Designing a nanobody against a Paenibacillus peptidase A2 domain

The target comes from a peptidase A2 domain-containing protein of Paenibacillus: MKLNMIYGLPFVDAVFSHRGKEITVSNVLIDTGSATTLLSAEIALELGLEPELTDTIQTMRGVGGKEFVYEKNLDKLTLDSASILEYTIQIGDMDYGIHINAIIGTDFLTNAKIVVDLSELEIYVKVK

The starting nanobody, numbered sequentially along its chain, is: EVQLVESGGGLVQAGGSLRLSCVASGITSSGHTMAWYRQPPGNERDWVATISGRYTKYADSVKGRFTVSRDNAKNTLYLQMNSLEPEDTATYYCWDFRYNIWGQGTLVTVSS

A model of the two together, with the target as the first chain:
Amino acid sequence: MKLNMIYGLPFVDAVFSHRGKEITVSNVLIDTGSATTLLSAEIALELGLEPELTDTIQTMRGVGGKEFVYEKNLDKLTLDSASILEYTIQIGDMDYGIHINAIIGTDFLTNAKIVVDLSELEIYVKVK
Amino acid sequence: EVQLVESGGGLVQAGGSLRLSCVASGITSSGHTMAWYRQPPGNERDWVATISGRYTKYADSVKGRFTVSRDNAKNTLYLQMNSLEPEDTATYYCWDFRYNIWGQGTLVTVSS
């Protein structure tokens, strides 16, 4: 899968699936500096992943101070040829001053055995 | 300090309409996630509607009767409630998820 380099940052498309709905999400940042995988609340709402009073809520420390995310169990997350079922993601407003719809962190990259090749500007699933 | 103040509640007869407002202060207007909840007398808070960016979603019990919207220039979230039923009687709360804050609530009473 080819990387789209925007402002020197690597972006891809990824497929988020929940309750029979499937959305190909563009402007997904590959972020080895994030331990968690995040989805924008706007797209999560379209998938039926709205915040609920019983949700686990976490705080994130951003440049503008403390913000909140909620956790959801997503039915499936697909990146390139890798799919992970029943995946816990964080959901927040993702207001970073640049257009980012989701962040794939090291939690997913390591679990899915993703190789990020910045020399060829691509990602792929490692084959043994 | 971020604060939310609901208004527009009151007594209305079944079949009537009300428009609730939730005015935010201490925040810059954006498309961040906000919601309406309601608490019927003697019951738990129930989800009513959520807005994030331009997307909206509704509880099945209010779908087609209620419309959530916002005016970012006025920092105000709205809930237009049409075809009100006695079961809609509740205290209505707005929730700003980004800052995890609630308003004080506004009471809606629907008489038969």

All structures and binding changes described here are computed predictions, not experimental observations.

What does the swap Y55T do in the nanobody's CDR2? It is predicted to improve binding greatly, and this becomes the working design. With tyrosine, the model cannot place the nanobody with confidence. With threonine it can, and T55 hydrogen-bonds to target E42 while resting against L45. A short hydroxyl side chain may fit beside this helix more easily than a bulky ring.

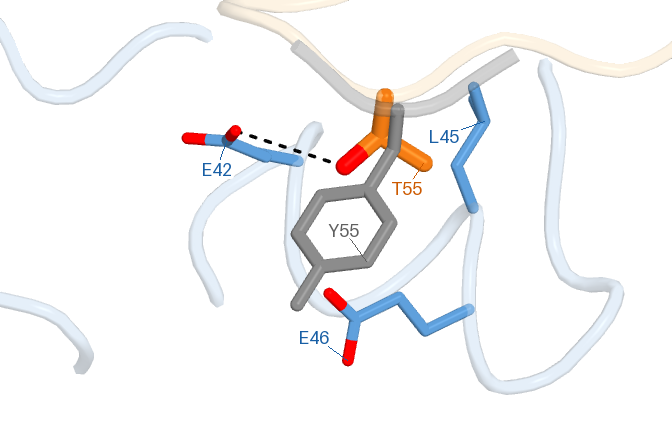
Y55T is shown near target E42, L45 and E46, with the old side chain gray, the new one orange and target residues blue. The close-ups each come from a single predicted structure, whose polar contacts are dashed; the text follows the consensus of the predictions, so the two can differ.

How does H32Y fare in CDR1? It is computed to be unfavorable and is dropped. Histidine only grazes target D93, whereas tyrosine lies against D93 and D95 and hydrogen-bonds to D95. However, binder K57 loses its packing on target E50, and binder R98 its packing on E67 and D93. The local gain seems to cost more elsewhere.

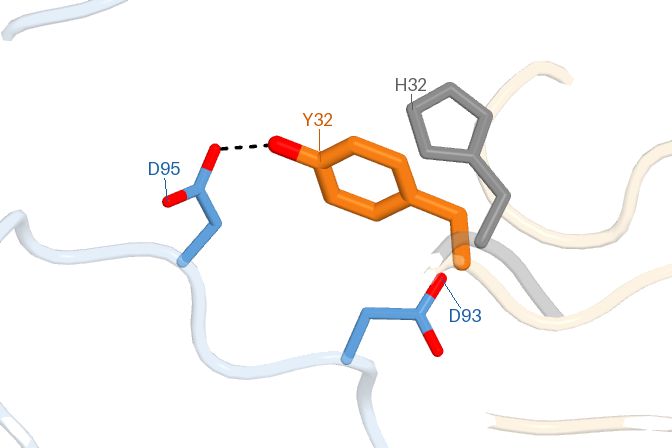
H32Y is shown with target D93 and D95.

Does it matter which positive residue sits at CDR2 position 57? K57R is predicted to be tolerated, with no clear gain, so lysine stays. Both form a salt bridge with target E50, which may be what counts. Arginine shifts its packing from E50 to L45 and G48, while binder W95 and R98 lose some contacts.

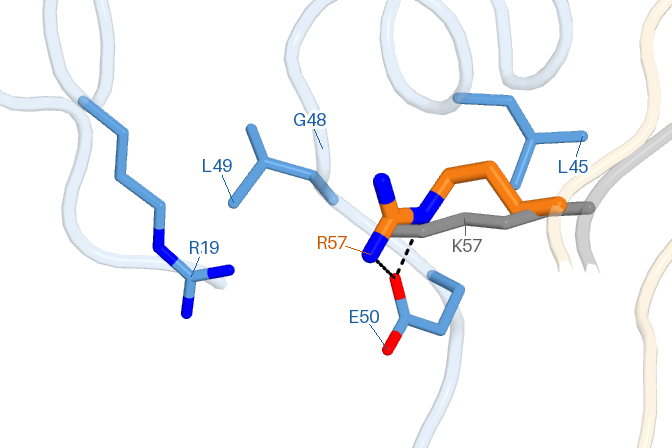
K57R is shown with target L45, G48 and E50.

What happens with S52N, also in CDR2? It is expected to reduce affinity sharply and is set aside. Serine nestles against target A41, E42 and L45 and hydrogen-bonds to the E42 backbone. Asparagine leaves no reliable binding arrangement, suggesting that there is little spare room against the helix.

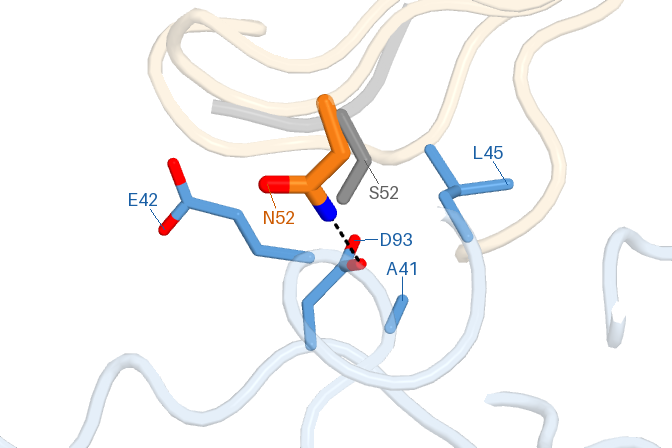
S52N is shown with target A41, E42 and L45.

What about W95S in CDR3? The calculation disfavors it, so tryptophan remains. Its ring covers target P51 and L53, two nonpolar loop residues, while serine makes no lasting contact. Binder T33 also loses touch with P51. The smaller side chain probably leaves this hydrophobic patch poorly covered.

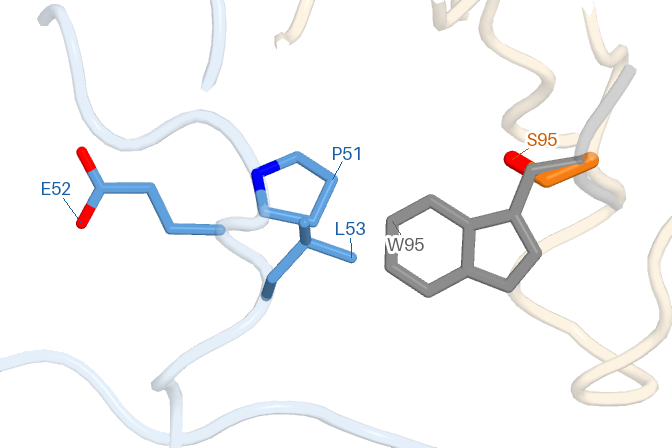
W95S is shown with target P51, E52 and L53.

How does position 52 respond to S52A? The swap is predicted to be advantageous and joins the working design. Alanine keeps the packing on target A41 and L45 but gives up serine's contacts with E42, including the hydrogen bond. Binder T55 also loses its bond to E42, while binder Y99 gains contact with E67. A small, nonpolar fit appears to matter more here than those hydrogen bonds.

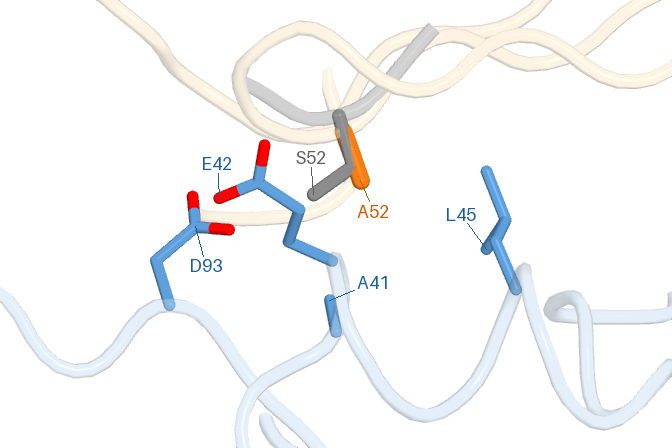
S52A is shown with target A41, E42 and L45.

What follows from T50N in CDR2? It is predicted to be strongly damaging and is not kept. Threonine touches both target L45 and P51, but asparagine retains only L45, and binder Y99 loses its contact with E67. A polar amide is probably a poor partner for these two nonpolar residues.

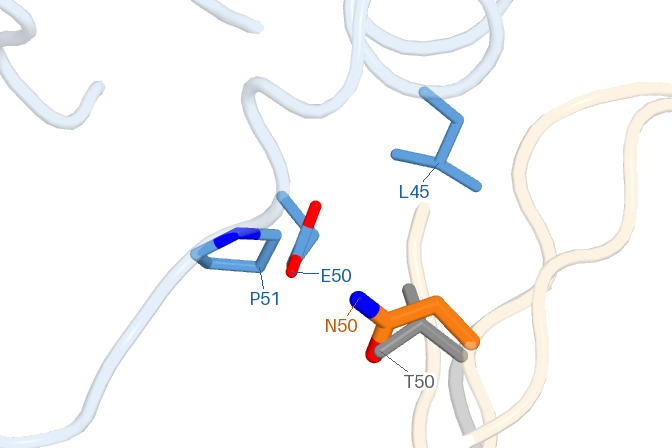
T50N is shown with target L45, E50 and P51.

How does A52H compare with the working design? It is predicted to impair binding severely, so alanine stays. The methyl group sits against target A41 and L45, whereas with histidine the model finds no dependable placement for the nanobody. As with asparagine, a larger, polar side chain seems not to fit.

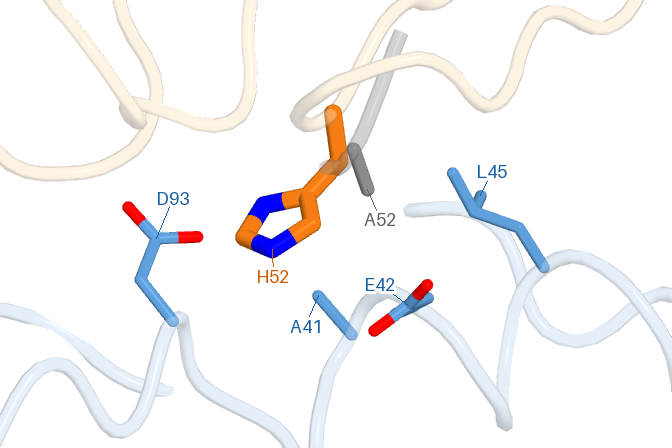
A52H is shown with target A41, E42 and L45.

What is the effect of R98N in CDR3? It is computed to be highly unfavorable, and arginine is retained. R98 forms salt bridges with target D93 and D95, packs against E67 and D93, and makes a main-chain hydrogen bond with the backbone of F68. Asparagine manages only a hydrogen bond to D93. Binder T55 gains contact with E42, but T50, W95 and Y99 each lose a contact. This acidic patch appears to call for arginine's reach and charge.

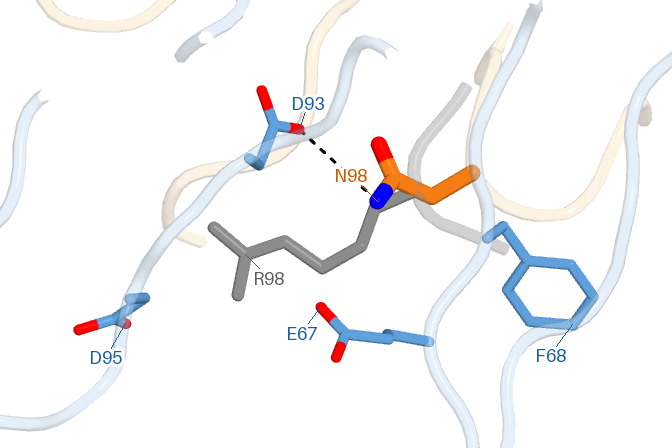
R98N is shown with target E67, F68, D93 and D95.

What does F97L do next door? It is expected to enhance affinity and enters the working design. Phenylalanine touches target P51, I57, F68, V69 and Y70, while leucine keeps only V69 and Y70. Binder R45 takes up contact with target L53 as W95 loses it, and binder Y99 leaves E67. These contacts do not readily explain the gain.

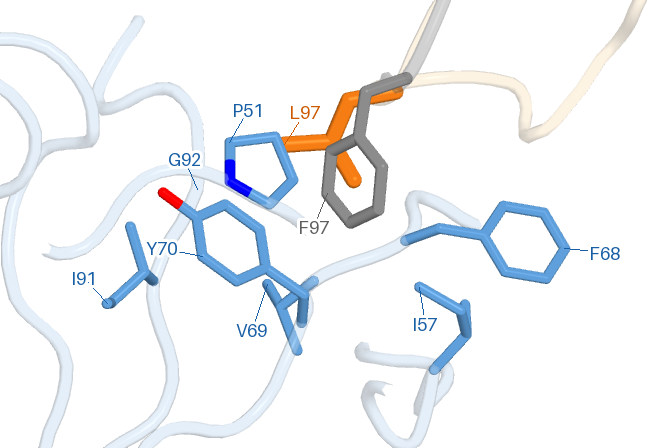
F97L is shown with target P51, I57, F68, V69 and Y70.

Does K57R behave differently in this new setting? It is again computed to be neutral, and lysine remains. Here lysine leans only on target L45, while arginine also reaches G48 and E50 and forms a salt bridge with E50. An added ion pair need not bring a benefit, perhaps because exposed charges are already well solvated.

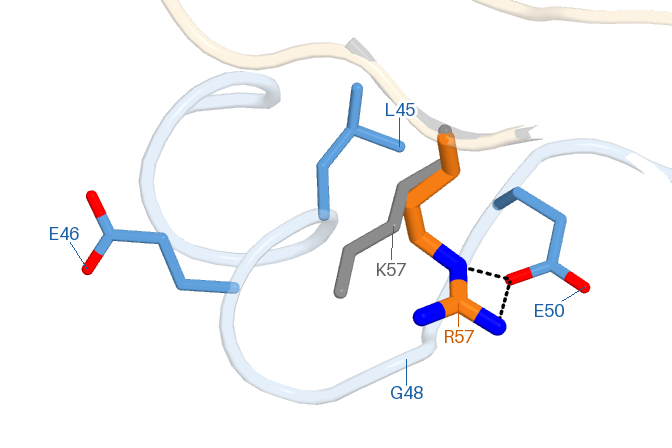
K57R is shown with target L45, G48 and E50.

And the reverse exchange in CDR2, R54K? It is predicted to be tolerated without real benefit, leaving the working design unchanged. Both residues hydrogen-bond to target E42 through their own backbone, so the choice between these side chains probably matters little.

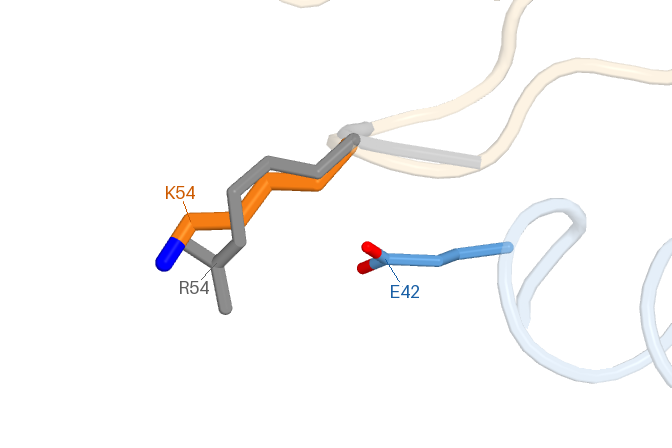
R54K is shown with target E42.

What happens when T50L/R54K/Y99K are made together? The combination is favored by the calculation, and all three swaps are carried forward. Leucine keeps threonine's contacts with target L45 and P51 and adds E50. K54 preserves the backbone bond to E42. In CDR3, Y99 only brushes target F68, and K99 is similarly loose beside K66, E67 and F68. Binder K57 gains a hydrogen bond to the backbone of target L45. Fuller nonpolar packing at position 50 is a plausible cause, and R54K alone made little difference, but the contributions of T50L and Y99K cannot be separated.

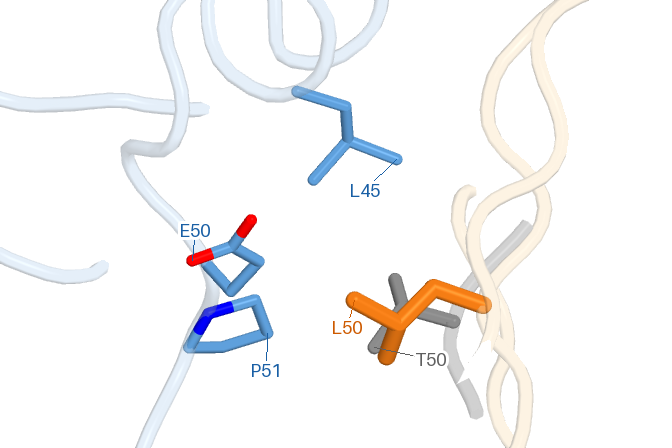
T50L is shown with target L45, E50 and P51.

What does N100H change in CDR3? Binding is predicted to stay much the same, so asparagine is kept. Both side chains rest on target F68, and histidine also reaches I57. That extra contact evidently adds little.

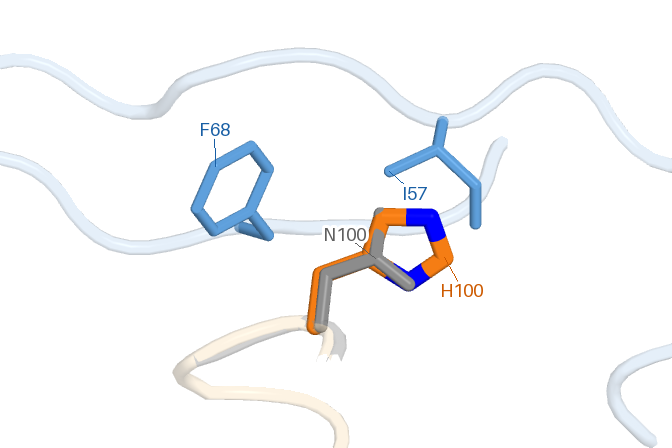
N100H is shown with target I57 and F68.

How does G31S/A52I/N100D fare? The set is expected to reduce affinity substantially and is discarded. Each position keeps its partners: 31 in CDR1 grazes target D93, 52 lies against A41, E42 and L45, and 100 rests on F68. Elsewhere, binder H32 gains a backbone hydrogen bond to D93 and R98 a salt bridge with E67, but binder T33, Y37 and W47 lose contacts with target A41, P51 and E50, respectively. Isoleucine may crowd the helix, and aspartate adds negative charge near an acidic surface, but no single swap can be blamed.

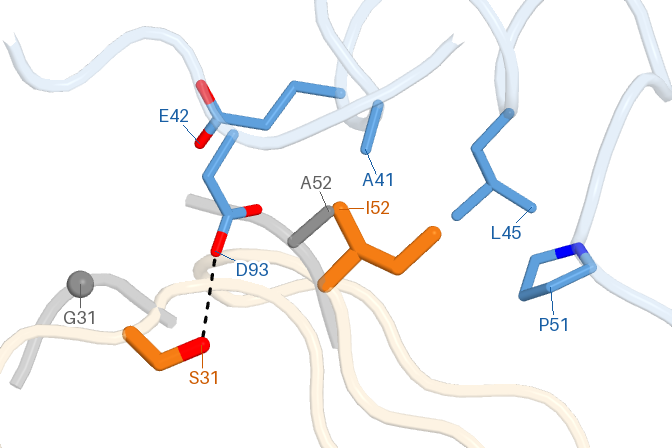
A52I and G31S are shown with target A41, E42, L45, P51 and D93.

What does H32W do in CDR1? It is predicted to impair binding and is not adopted. Histidine barely reaches target D93, and tryptophan only skims D93 and D95. Binder R98 trades its salt bridge with D93 for one with E67. As with tyrosine, a larger ring here may disturb the way R98 meets the acidic loop.

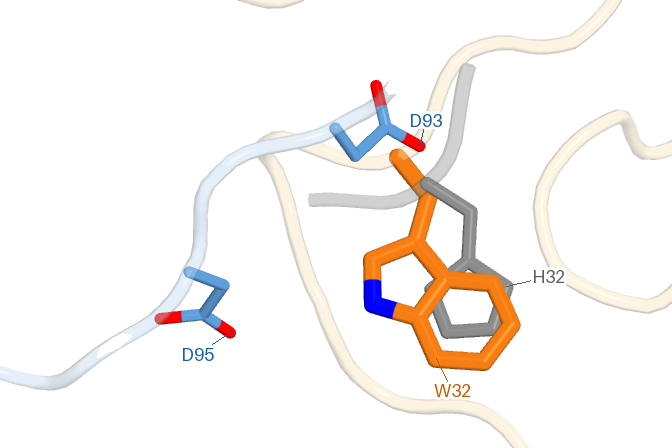
H32W is shown with target D93 and D95.

The best design overall carries T50L/S52A/R54K/Y55T/F97L/Y99K. It is predicted to bind far better than the starting nanobody, and its interface is modelled with confidence.

Its sequence is: EVQLVESGGGLVQAGGSLRLSCVASGITSSGHTMAWYRQPPGNERDWVALIAGKTTKYADSVKGRFTVSRDNAKNTLYLQMNSLEPEDTATYYCWDLRKNIWGQGTLVTVSS

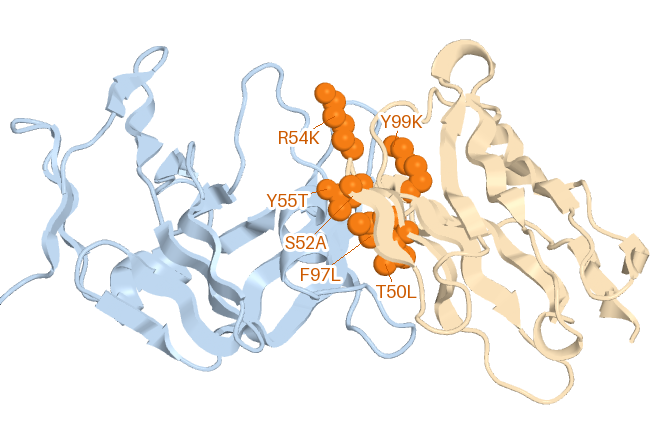
The final complex is shown with the target pale blue, the binder pale orange and the side chains that differ from the start as orange spheres.

What, then, does this target want from a binder? Along the target helix bearing A41, E42, L45 and E46, the predictions favor a closely fitting CDR2. Alanine does best among the residues tried at 52. Threonine is much preferred to tyrosine at 55 and ends up hydrogen-bonded to target E46. Leucine at 50, though tested only alongside other swaps, covers target L45 and P51. Either lysine or arginine serves at 54, and at 57 near target E50.

In CDR3, the predictions favor arginine at 98 to engage target D93 and D95, tryptophan at 95 over P51, and leucine rather than phenylalanine at 97 against V69 and Y70. Position 100 accepts asparagine or histidine beside target F68. Untested binder positions also contribute: T33 hydrogen-bonds to target D93, framework Y37, R45 and W102 surround target L53, and framework W47 rests on E50.

The calculations argue against side chains larger than serine at 52, asparagine at 50 or 98, serine at 95, and larger aromatic rings at 32. They favor a close fit that preserves the existing interface over simply adding contacts.